# Reading a Nanobody Interface: Questions on a Cytotoxin Target

The starting design is a nanobody that lays its three binding loops, CDR1, CDR2 and CDR3, on one face of a cytotoxin from an unclassified Chloroflexota bacterium. The target sequence may be only one domain of the full protein. Residues are counted straight along each chain, not by an antibody numbering scheme.

Target sequence: MKTVRVLVQPREAEVVRRLAPDPKKRVRAVLNALQDDPRLGEPLIGDLLGLWKVPVGQYRVVYRSRRRLVEIVSVGPRETIYIDLIRERRARGKG

Starting design: QVQLVETGGGLVQPGGSLRLSCTASGFDVDLYEMTWYRQAPGKQRELVAVILNLNGRTNYTDSVRGRFTISRDNTKNMVYLQMNSLKPEDTAVYYCNVPELGSWGQGTQVTVSS

Modelled complex:
């Protein structure tokens, strides 16, 4: 049986650790669900093409899905997460 | 502060069982790959078992496959190693480890002897 791996880098793991109990529980549920369904979220477009998002209240889980691997790219507030990612992507020259 | 504390080691007869526990603080055990290693006197430290983050898969070194089981309790932030059908060659100090954070516990001695 093949399972999709969900990679959570230490930086993103620490963000999740520091969340208040209710958002933390919901984000963890999303991370587990992505192991079963990498298409759980919604694809992003434009400058964030190739990324996906899952809304969790005021937070977003942004990820990339390739083959049997889901990489958690960012977890953060909905108000800032996309702007921060666009700035990061443009600074690194990646699409 | 990242900290790992192993407990549950002891003296047991061949064929017996032990459960090792690893209490973690400063990080969530289910968000990281967790491993057990062991080191017998005069030997290199060797990998015993791995549990991947989240509800990830487990894997084992060949010499323990079918006898040892790694698991975790996210509520207690603990990782376990259930060791069954113990053999004298399982005698070692067992360590809990978080490779991504480079963190080790102090180890717990397991001795399998008649």
């Amino acid at each position: 049986m093949k399972t999709v791996r969900v990679l959570v880098q230490p930086r993103e793991a620490e963000v999740v650790r520091r969340l208040a109990p209710d958002p933390k529980k919901r984000v963890r549920a999303v991370l587990n669900a992505l192991q079963d369904d990498p298409r759980l979220g919604e694809p992003l477009i434009g400058d964030l093409l190739g990324l996906w998002k899952v809304p969790v209240g005021q937070y977003r889980v942004v990820y990339r899905s390739r083959r049997r691997l889901v990489e958690i790219v960012s977890v953060g507030p909905r108000e800032t997460i996309y702007i921060d990612l666009i700035r990061e992507r443009r600074a690194r020259g990646k699409g | 502060q990242v900290q790992l504390v192993e407990t549950g080691g002891g003296l047991v007869q061949p064929g017996g069982s032990l459960r090792l526990s690893c209490t973690a603080s400063g990080f969530d055990v289910d968000l990281y790959e967790m491993t057990w290693y062991r080191q017998a006197p005069g030997k290199q430290r060797e990998l015993v078992a791995v549990i991947l983050n989240l509800n990830g898969r487990t894997n084992y070194t060949d010499s323990v496959r079918g006898r040892f089981t790694i698991s975790r309790d996210n509520t207690k932030n603990m990782v376990y190693l259930q060791m069954n059908s113990l053999k004298p060659e399982d005698t070692a100090v067992y360590y809990c480890n978080v490779p991504e954070l480079g963190s080790w516990g102090q180890g717990t001695q397991v001795t399998v002897s008649s």

CDR1 lies along the target's helices. There, the binder's D28 forms salt bridges with the target's K24 and R28, D30 pairs with R28 as well, L31 rests on A13 and V16, and Y32 covers P10 and A13. The backbone of G26 hydrogen-bonds to R17. CDR2 reaches a strand and a second helix: the N53 side chain hydrogen-bonds to the backbone of V6, while L54 sits among V6, L31, N32 and Q35. CDR3 adds L101 against P10. The patch is thus partly greasy and partly positively charged.

All structures and outcomes here are computed: each result is a forecast shift in binding, not one observed in a laboratory.

## CDR1 on the charged and greasy helices

Problem: In trial 1, the edit D28→T swaps a negatively charged CDR1 side chain for a small, neutral, polar one. Can threonine stand in for aspartate?

Solution: The edit is expected to hurt badly, so the starting design remains the baseline. D28 had touched the target's R17 and R28 and made salt bridges with K24 and R28. With T28, the model finds no reliable placement for the loop residue. A likely reason is charge: threonine has none to offer the target's basic side chains.

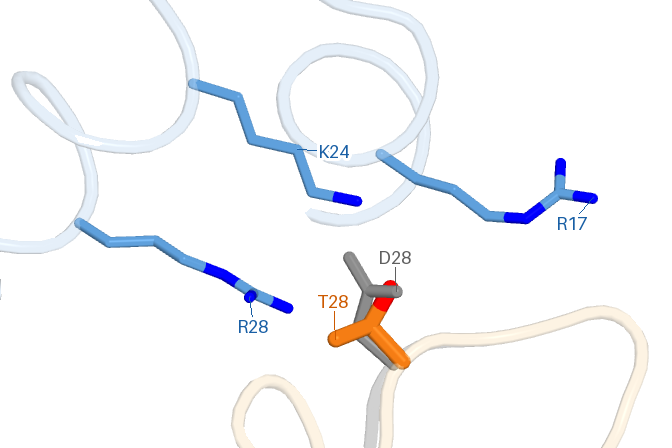
Close-up of D28→T laid onto the earlier design's pose, with the old side chain gray, the new one orange and the target's R17, K24 and R28 blue. Only one of the repeated predictions is pictured each time, with dashes for its possible hydrogen bonds; the text follows the consensus of the predictions, so the two can differ.

Problem: Trial 2 moves along CDR1 to L31→H, replacing a greasy, branched side chain with a polar ring. Does this spot accept polarity?

Solution: A large loss is predicted, and the baseline does not change. L31 had nestled against the target's A13 and V16, two small hydrophobic residues. H31 has no dependable modelled position, so its new contacts can't be read. Histidine's polarity probably suits that greasy surface poorly.

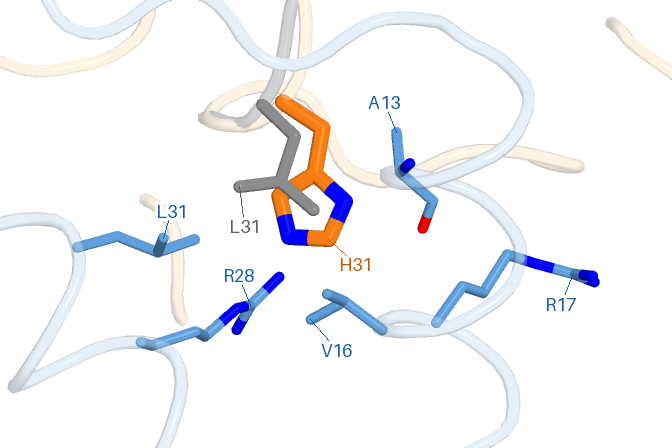
Close-up of L31→H laid onto the earlier design's pose, with the target's A13, V16, R17, R28 and L31 drawn.

Problem: Trial 3 keeps position 31 hydrophobic but makes it larger and aromatic, with L31→F. Is grease alone enough?

Solution: It seems not: this edit too is expected to hurt badly, and the baseline stands. The leucine's contacts with the target's A13 and V16 are again replaced by a placement the model can't settle. Since phenylalanine is hydrophobic, size is the likelier problem here, with the bulkier ring fitting less well than leucine.

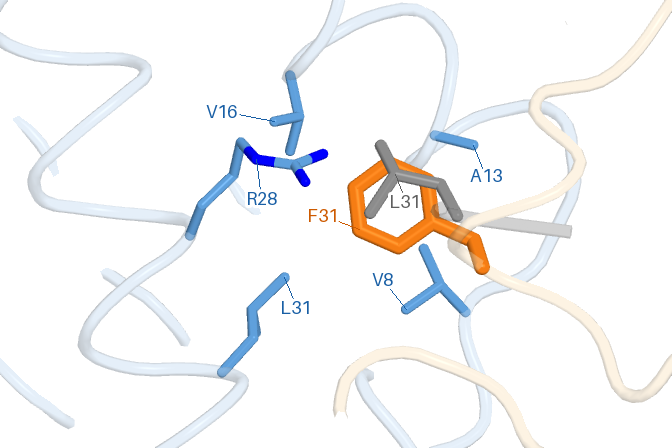
Close-up of L31→F, with the target's V8, A13, V16, R28 and L31 drawn.

## CDR2 beside the target's first strand

Problem: In trial 4, L52→R puts a long, positively charged side chain in CDR2, near the target's own R5. Does the matching charge spoil it?

Solution: The edit is expected to help, and R52 joins the baseline. L52 had only grazed R5, whereas R52 lies firmly against it, even with two positive charges close together. The longer side chain may gain more from contact than it loses to repulsion, though the contacts alone don't settle this.

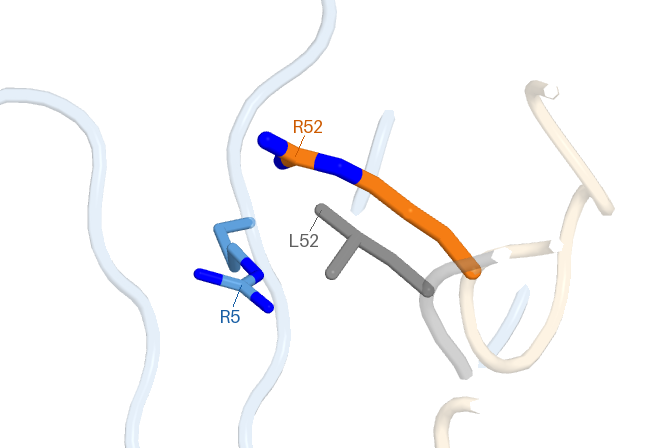
Close-up of L52→R, with the target's R5 drawn.

Problem: Trial 5 goes the other way a few residues later. R57→G strips a long, charged side chain from the end of CDR2, leaving only backbone. What does the design lose?

Solution: Little, it appears: the edit is expected to help, and G57 is carried forward. R57 had made only slight contact with the target's M1 and T3, and G57 makes no steady contact at all. Nearby, the binder's N55 stops resting on Q35 and instead hydrogen-bonds to N32. That new bond may contribute to the gain.

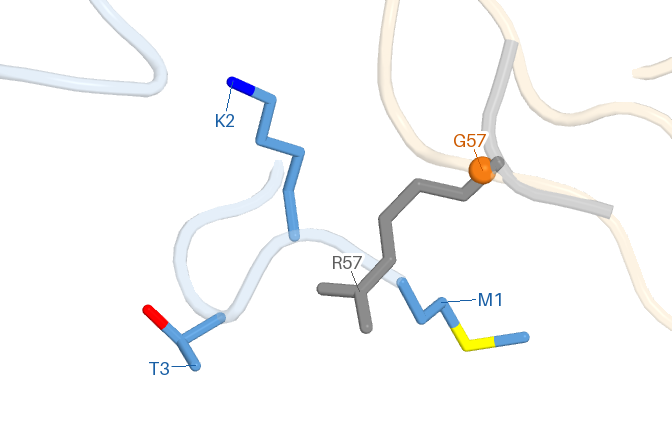
Close-up of R57→G, with the target's M1, K2 and T3 drawn.

## CDR3 at the strand's end

Problem: Trial 6 turns to CDR3 with E100→Q, which keeps the side chain's size almost unchanged but removes its negative charge. Is the charge worth keeping?

Solution: The neutral version is expected to help, so Q100 enters the baseline. E100 had merely brushed the target's V8 and P10. The side chain of Q100 hydrogen-bonds to the backbone of V8, a plausible source of the improvement, since an uncharged amide is well suited to bonding with backbone.

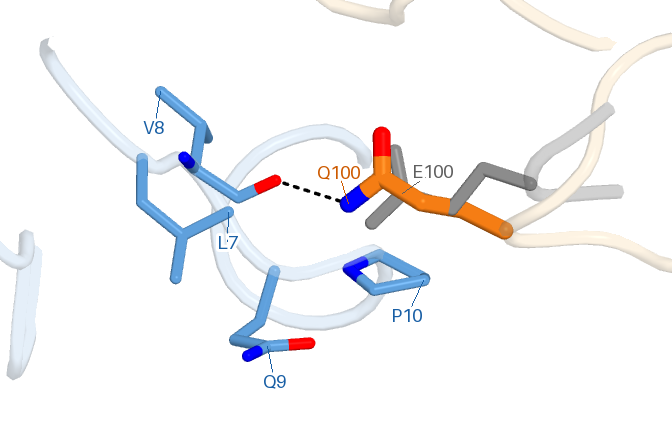
Close-up of E100→Q, with the target's L7, V8, Q9 and P10 drawn.

## CDR1 again, at the basic cluster

Problem: Trial 7 returns to position 28 with D28→E. The negative charge stays, on a side chain one carbon longer. Is charge all that matters?

Solution: The edit is expected to hurt, though less than threonine did, and D28 stays in the baseline. E28 keeps every contact listed for D28: it touches the target's R17 and forms salt bridges with K24 and R28. R52 even gains a side-chain hydrogen bond to the backbone of K2. The contacts therefore don't explain the loss; the extra length may simply fit less comfortably.

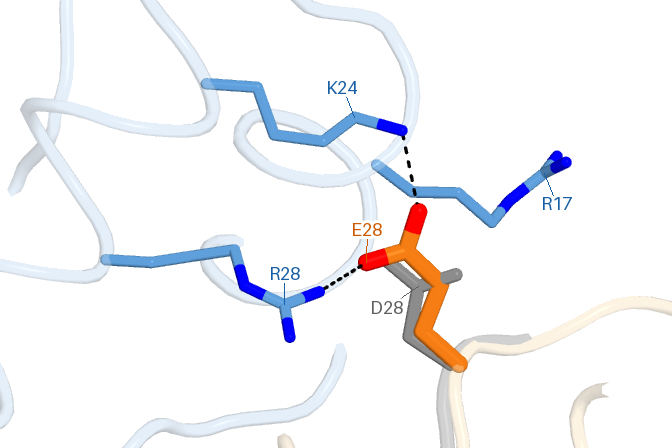
Close-up of D28→E, with the target's R17, K24 and R28 drawn.

## CDR2 among the strand and second helix

Problem: In trial 8, L54→M exchanges a branched hydrophobic side chain in CDR2 for a straighter, more flexible one. Is the swap harmless?

Solution: Far from it: the edit is expected to hurt badly, and the baseline keeps L54. M54 still touches the target's V6, L31, N32 and Q35, just as leucine did. The losses lie elsewhere: N55 gives up its bond to N32, Q100 its bond to the V8 backbone, and L101 its contact with P10. New backbone bonds from G26 to R17 and from N55 to Q35, plus N55 resting on Q35, don't seem to make up for them. Methionine's different shape may disturb how the whole binder sits.

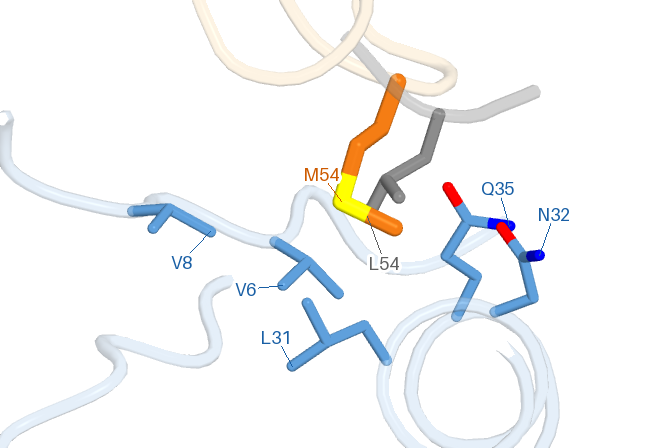
Close-up of L54→M, with the target's V6, V8, L31, N32 and Q35 drawn.

Problem: Trial 9 makes three CDR2 edits at once, L54→F + G56→D + G57→K. They bring in an aromatic ring, a negative charge and a positive charge. Can the loop absorb them all?

Solution: Together they are expected to hurt badly, and none is kept. F54 holds the same four target neighbors as L54. D56 loses the backbone-to-backbone hydrogen bond that G56 made with K2, and K57 finds no steady partner where G57 had only grazed M1. Y32 also leaves P10, and N55 loses its bond to N32. R52 gains hydrogen bonds to T3, Q35 and the backbone of V4, yet the forecast remains poor. The lost bond at position 56 may matter, but the trial can't separate the three edits.

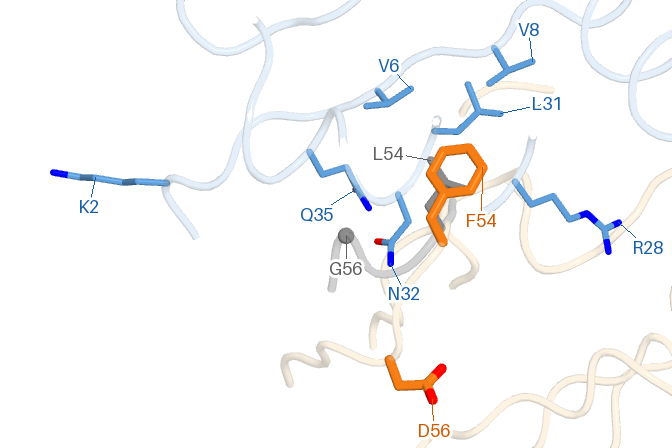
Close-up of L54→F and G56→D, with the target's K2, V6, V8, R28, L31, N32 and Q35 drawn.

Problem: Trial 10 tests R52→Y, trading a long positive side chain for a neutral aromatic one. Does removing the charge beside the target's R5 bring relief?

Solution: No, the edit is expected to hurt, and R52 stays in the baseline. R52 had rested on both M1 and R5; Y52 keeps R5 but loses M1. The backbone of N55 gains a hydrogen bond to Q35, without rescuing the design. Arginine's longer reach may be worth more here than relief from like charges.

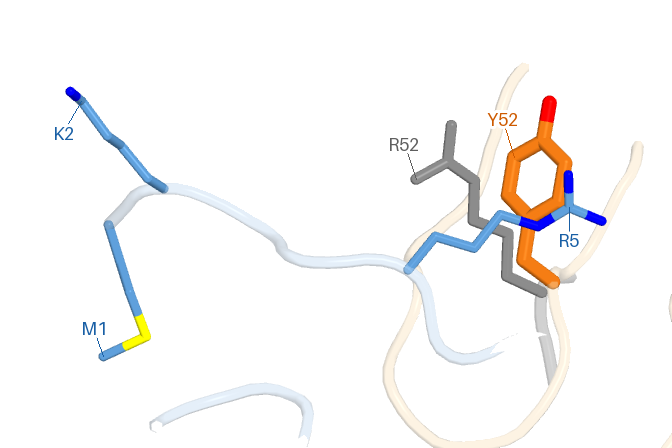
Close-up of R52→Y, with the target's M1, K2 and R5 drawn.

Problem: Trial 11 applies N53→I, giving up a polar CDR2 side chain for a greasy one. Does position 53 need its hydrogen bond?

Solution: The edit is expected to make little difference, so the baseline keeps N53. The side chain's hydrogen bond to the backbone of V6 disappears, and I53 rests on V6 instead. Other contacts shift too. E33 meets L7, R52 bonds to the backbone of K2, and L54 reaches R28 but leaves V6 and Q35, while D28 loses its salt bridge with R28. Hydrophobic contact may roughly repay the lost hydrogen bond.

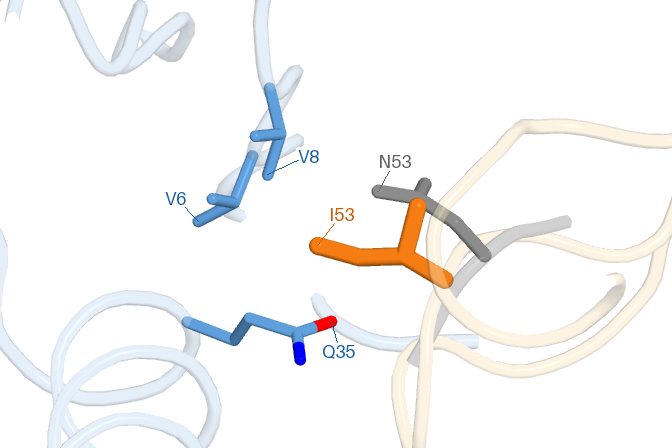
Close-up of N53→I, with the target's V6, V8 and Q35 drawn.

Problem: Trial 12 combines R52→Y + L54→F + G57→K, putting two aromatic rings and a lysine into CDR2. Do the edits work better in company?

Solution: The set is expected to hurt badly, and the baseline is untouched. In it, R52 rests on the target's M1 and R5, L54 fills the space among V6, L31, N32 and Q35, and G57 just grazes M1. None of the replacements has a trustworthy modelled position. Tyrosine at 52 was already unfavorable alone, but how the blame divides here is unknown.

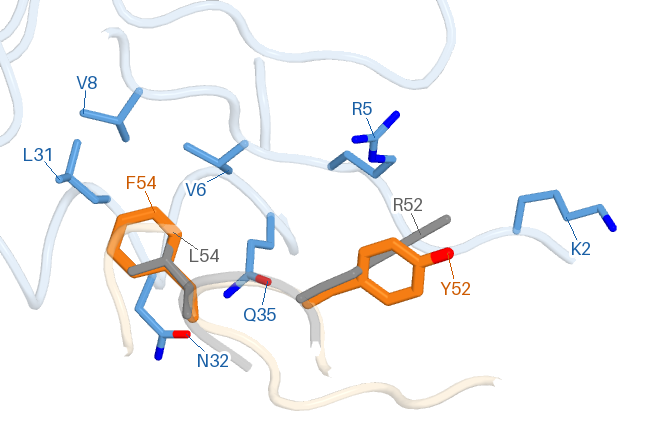
Close-up of L54→F and R52→Y, with the target's K2, R5, V6, V8, L31, N32 and Q35 drawn.

## CDR1 and its acidic side chains

Problem: Trial 13 makes the edit D28→N, which is nearly the same size as aspartate but neutral. Is shape enough?

Solution: The edit is expected to hurt badly, and D28 remains in the baseline. N28 still touches the target's R17, but both salt bridges, to K24 and R28, are gone. A new backbone hydrogen bond from N55 to N32 doesn't offset this. With size almost constant, the missing charge is the likeliest cause.

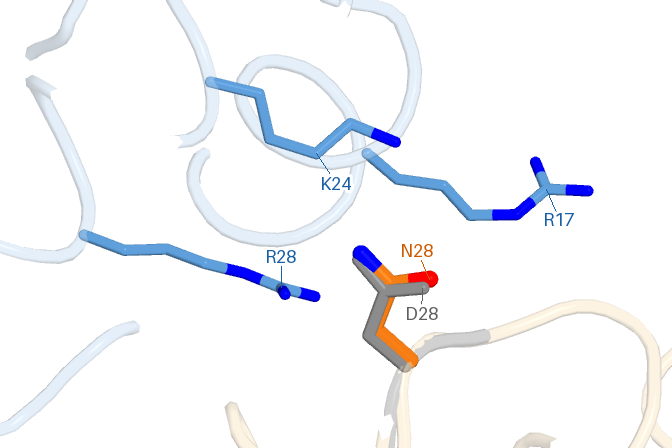
Close-up of D28→N, with the target's R17, K24 and R28 drawn.

Problem: Trial 14 changes three CDR1 residues together, G26→D + F27→M + D30→E. One edit adds a negative charge, one replaces an aromatic ring, and one lengthens an acid. What does the set do?

Solution: As a group they are expected to help, and all three enter the baseline. D26 and M27 touch the target as lightly as their predecessors did, near E14 and R17 for the first and R17 for the second. E30 keeps the salt bridge with R28 and adds a hydrogen bond to N32. The N55 backbone also bonds to Q35, while D28 loses its salt bridge with R28 and R52 its contact with R5. The longer acid's added bond is one possible reason, but credit can't be assigned within the set.

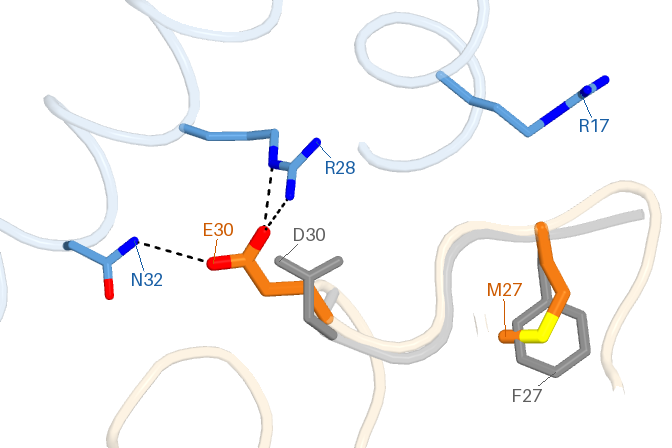
Close-up of D30→E and F27→M, with the target's R17, R28 and N32 drawn.

Problem: Trial 15 tries L31→E, placing a negative charge close to the target's basic residues. Can a salt bridge replace grease?

Solution: Apparently not: the edit is expected to hurt badly, and L31 stays. E31 does form a salt bridge with R28 and still touches A13, but it loses V16. D28 regains its salt bridge with R28, E30 rests on R28, and E33 pairs with R5. Against that, E30 loses its bond to N32 and N55 its backbone bond to Q35. A charged group is probably a poor match for the hydrophobic ground that leucine covers.

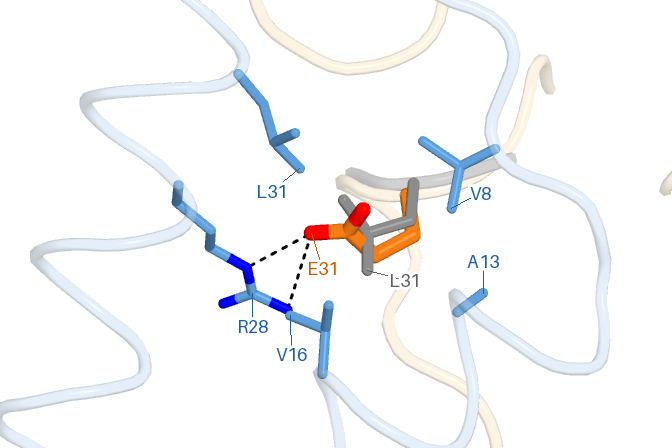
Close-up of L31→E, with the target's V8, A13, V16, R28 and L31 drawn.

Problem: Trial 16 isolates one member of the earlier set by reversing it, E30→D, with D26 and M27 left in place. Does the longer acid matter by itself?

Solution: The edit is expected to change little, and the baseline keeps E30. D30 retains the salt bridge with R28 but loses the hydrogen bond to N32, while D28 recovers its own salt bridge with R28. These changes may roughly cancel. The reversal gives no clear sign that E30 alone carried the earlier gain.

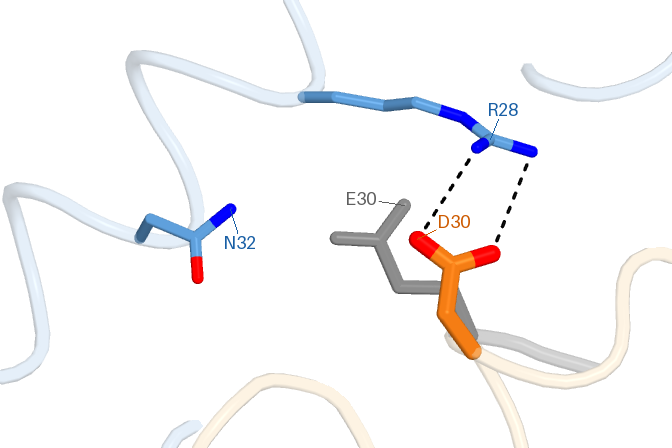
Close-up of E30→D, with the target's R28 and N32 drawn.

## The whole interface, and what this target wants

The overall best is the baseline left by trial 14. It carries G26→D + F27→M + D30→E + L52→R + R57→G + E100→Q, and is expected to bind far better than the starting design.

Final design: QVQLVETGGGLVQPGGSLRLSCTASDMDVELYEMTWYRQAPGKQRELVAVIRNLNGGTNYTDSVRGRFTISRDNTKNMVYLQMNSLKPEDTAVYYCNVPQLGSWGQGTQVTVSS

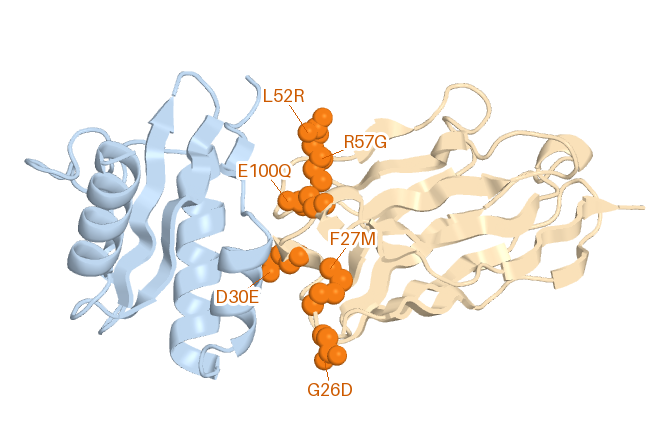
The whole final complex, with the target pale blue, the binder pale orange and the side chains that differ from the start shown as orange spheres.

The predictions favor a binder that pairs negative charge with the target's basic helix and fits compact grease into its hydrophobic patches. In CDR1, position 28 wants aspartate: neutral replacements fare much worse, and even glutamate loses ground. Position 31 wants leucine, since histidine, phenylalanine and glutamate are all strongly disfavored. Position 30 accepts either acid, with little to choose between them. The benefit seen with D26 and M27 came in a group, so their separate value stays open.

In CDR2, position 54 favors leucine over methionine; phenylalanine appeared only in poor combinations, so its own effect is unproven. Position 52 favors arginine over leucine or tyrosine, despite the nearby R5. Position 53 tolerates asparagine or isoleucine, and position 57 prefers glycine to arginine. In CDR3, position 100 favors neutral glutamine over glutamate. Y32 and L101 touch the target's P10 in the final model but were never edited, so keeping them is a cautious choice, not a tested one.

What the predictions advise against is removing the charge at 28, putting polar or bulky groups at 31, and assuming that a new salt bridge or hydrogen bond will pay for a lost hydrophobic fit.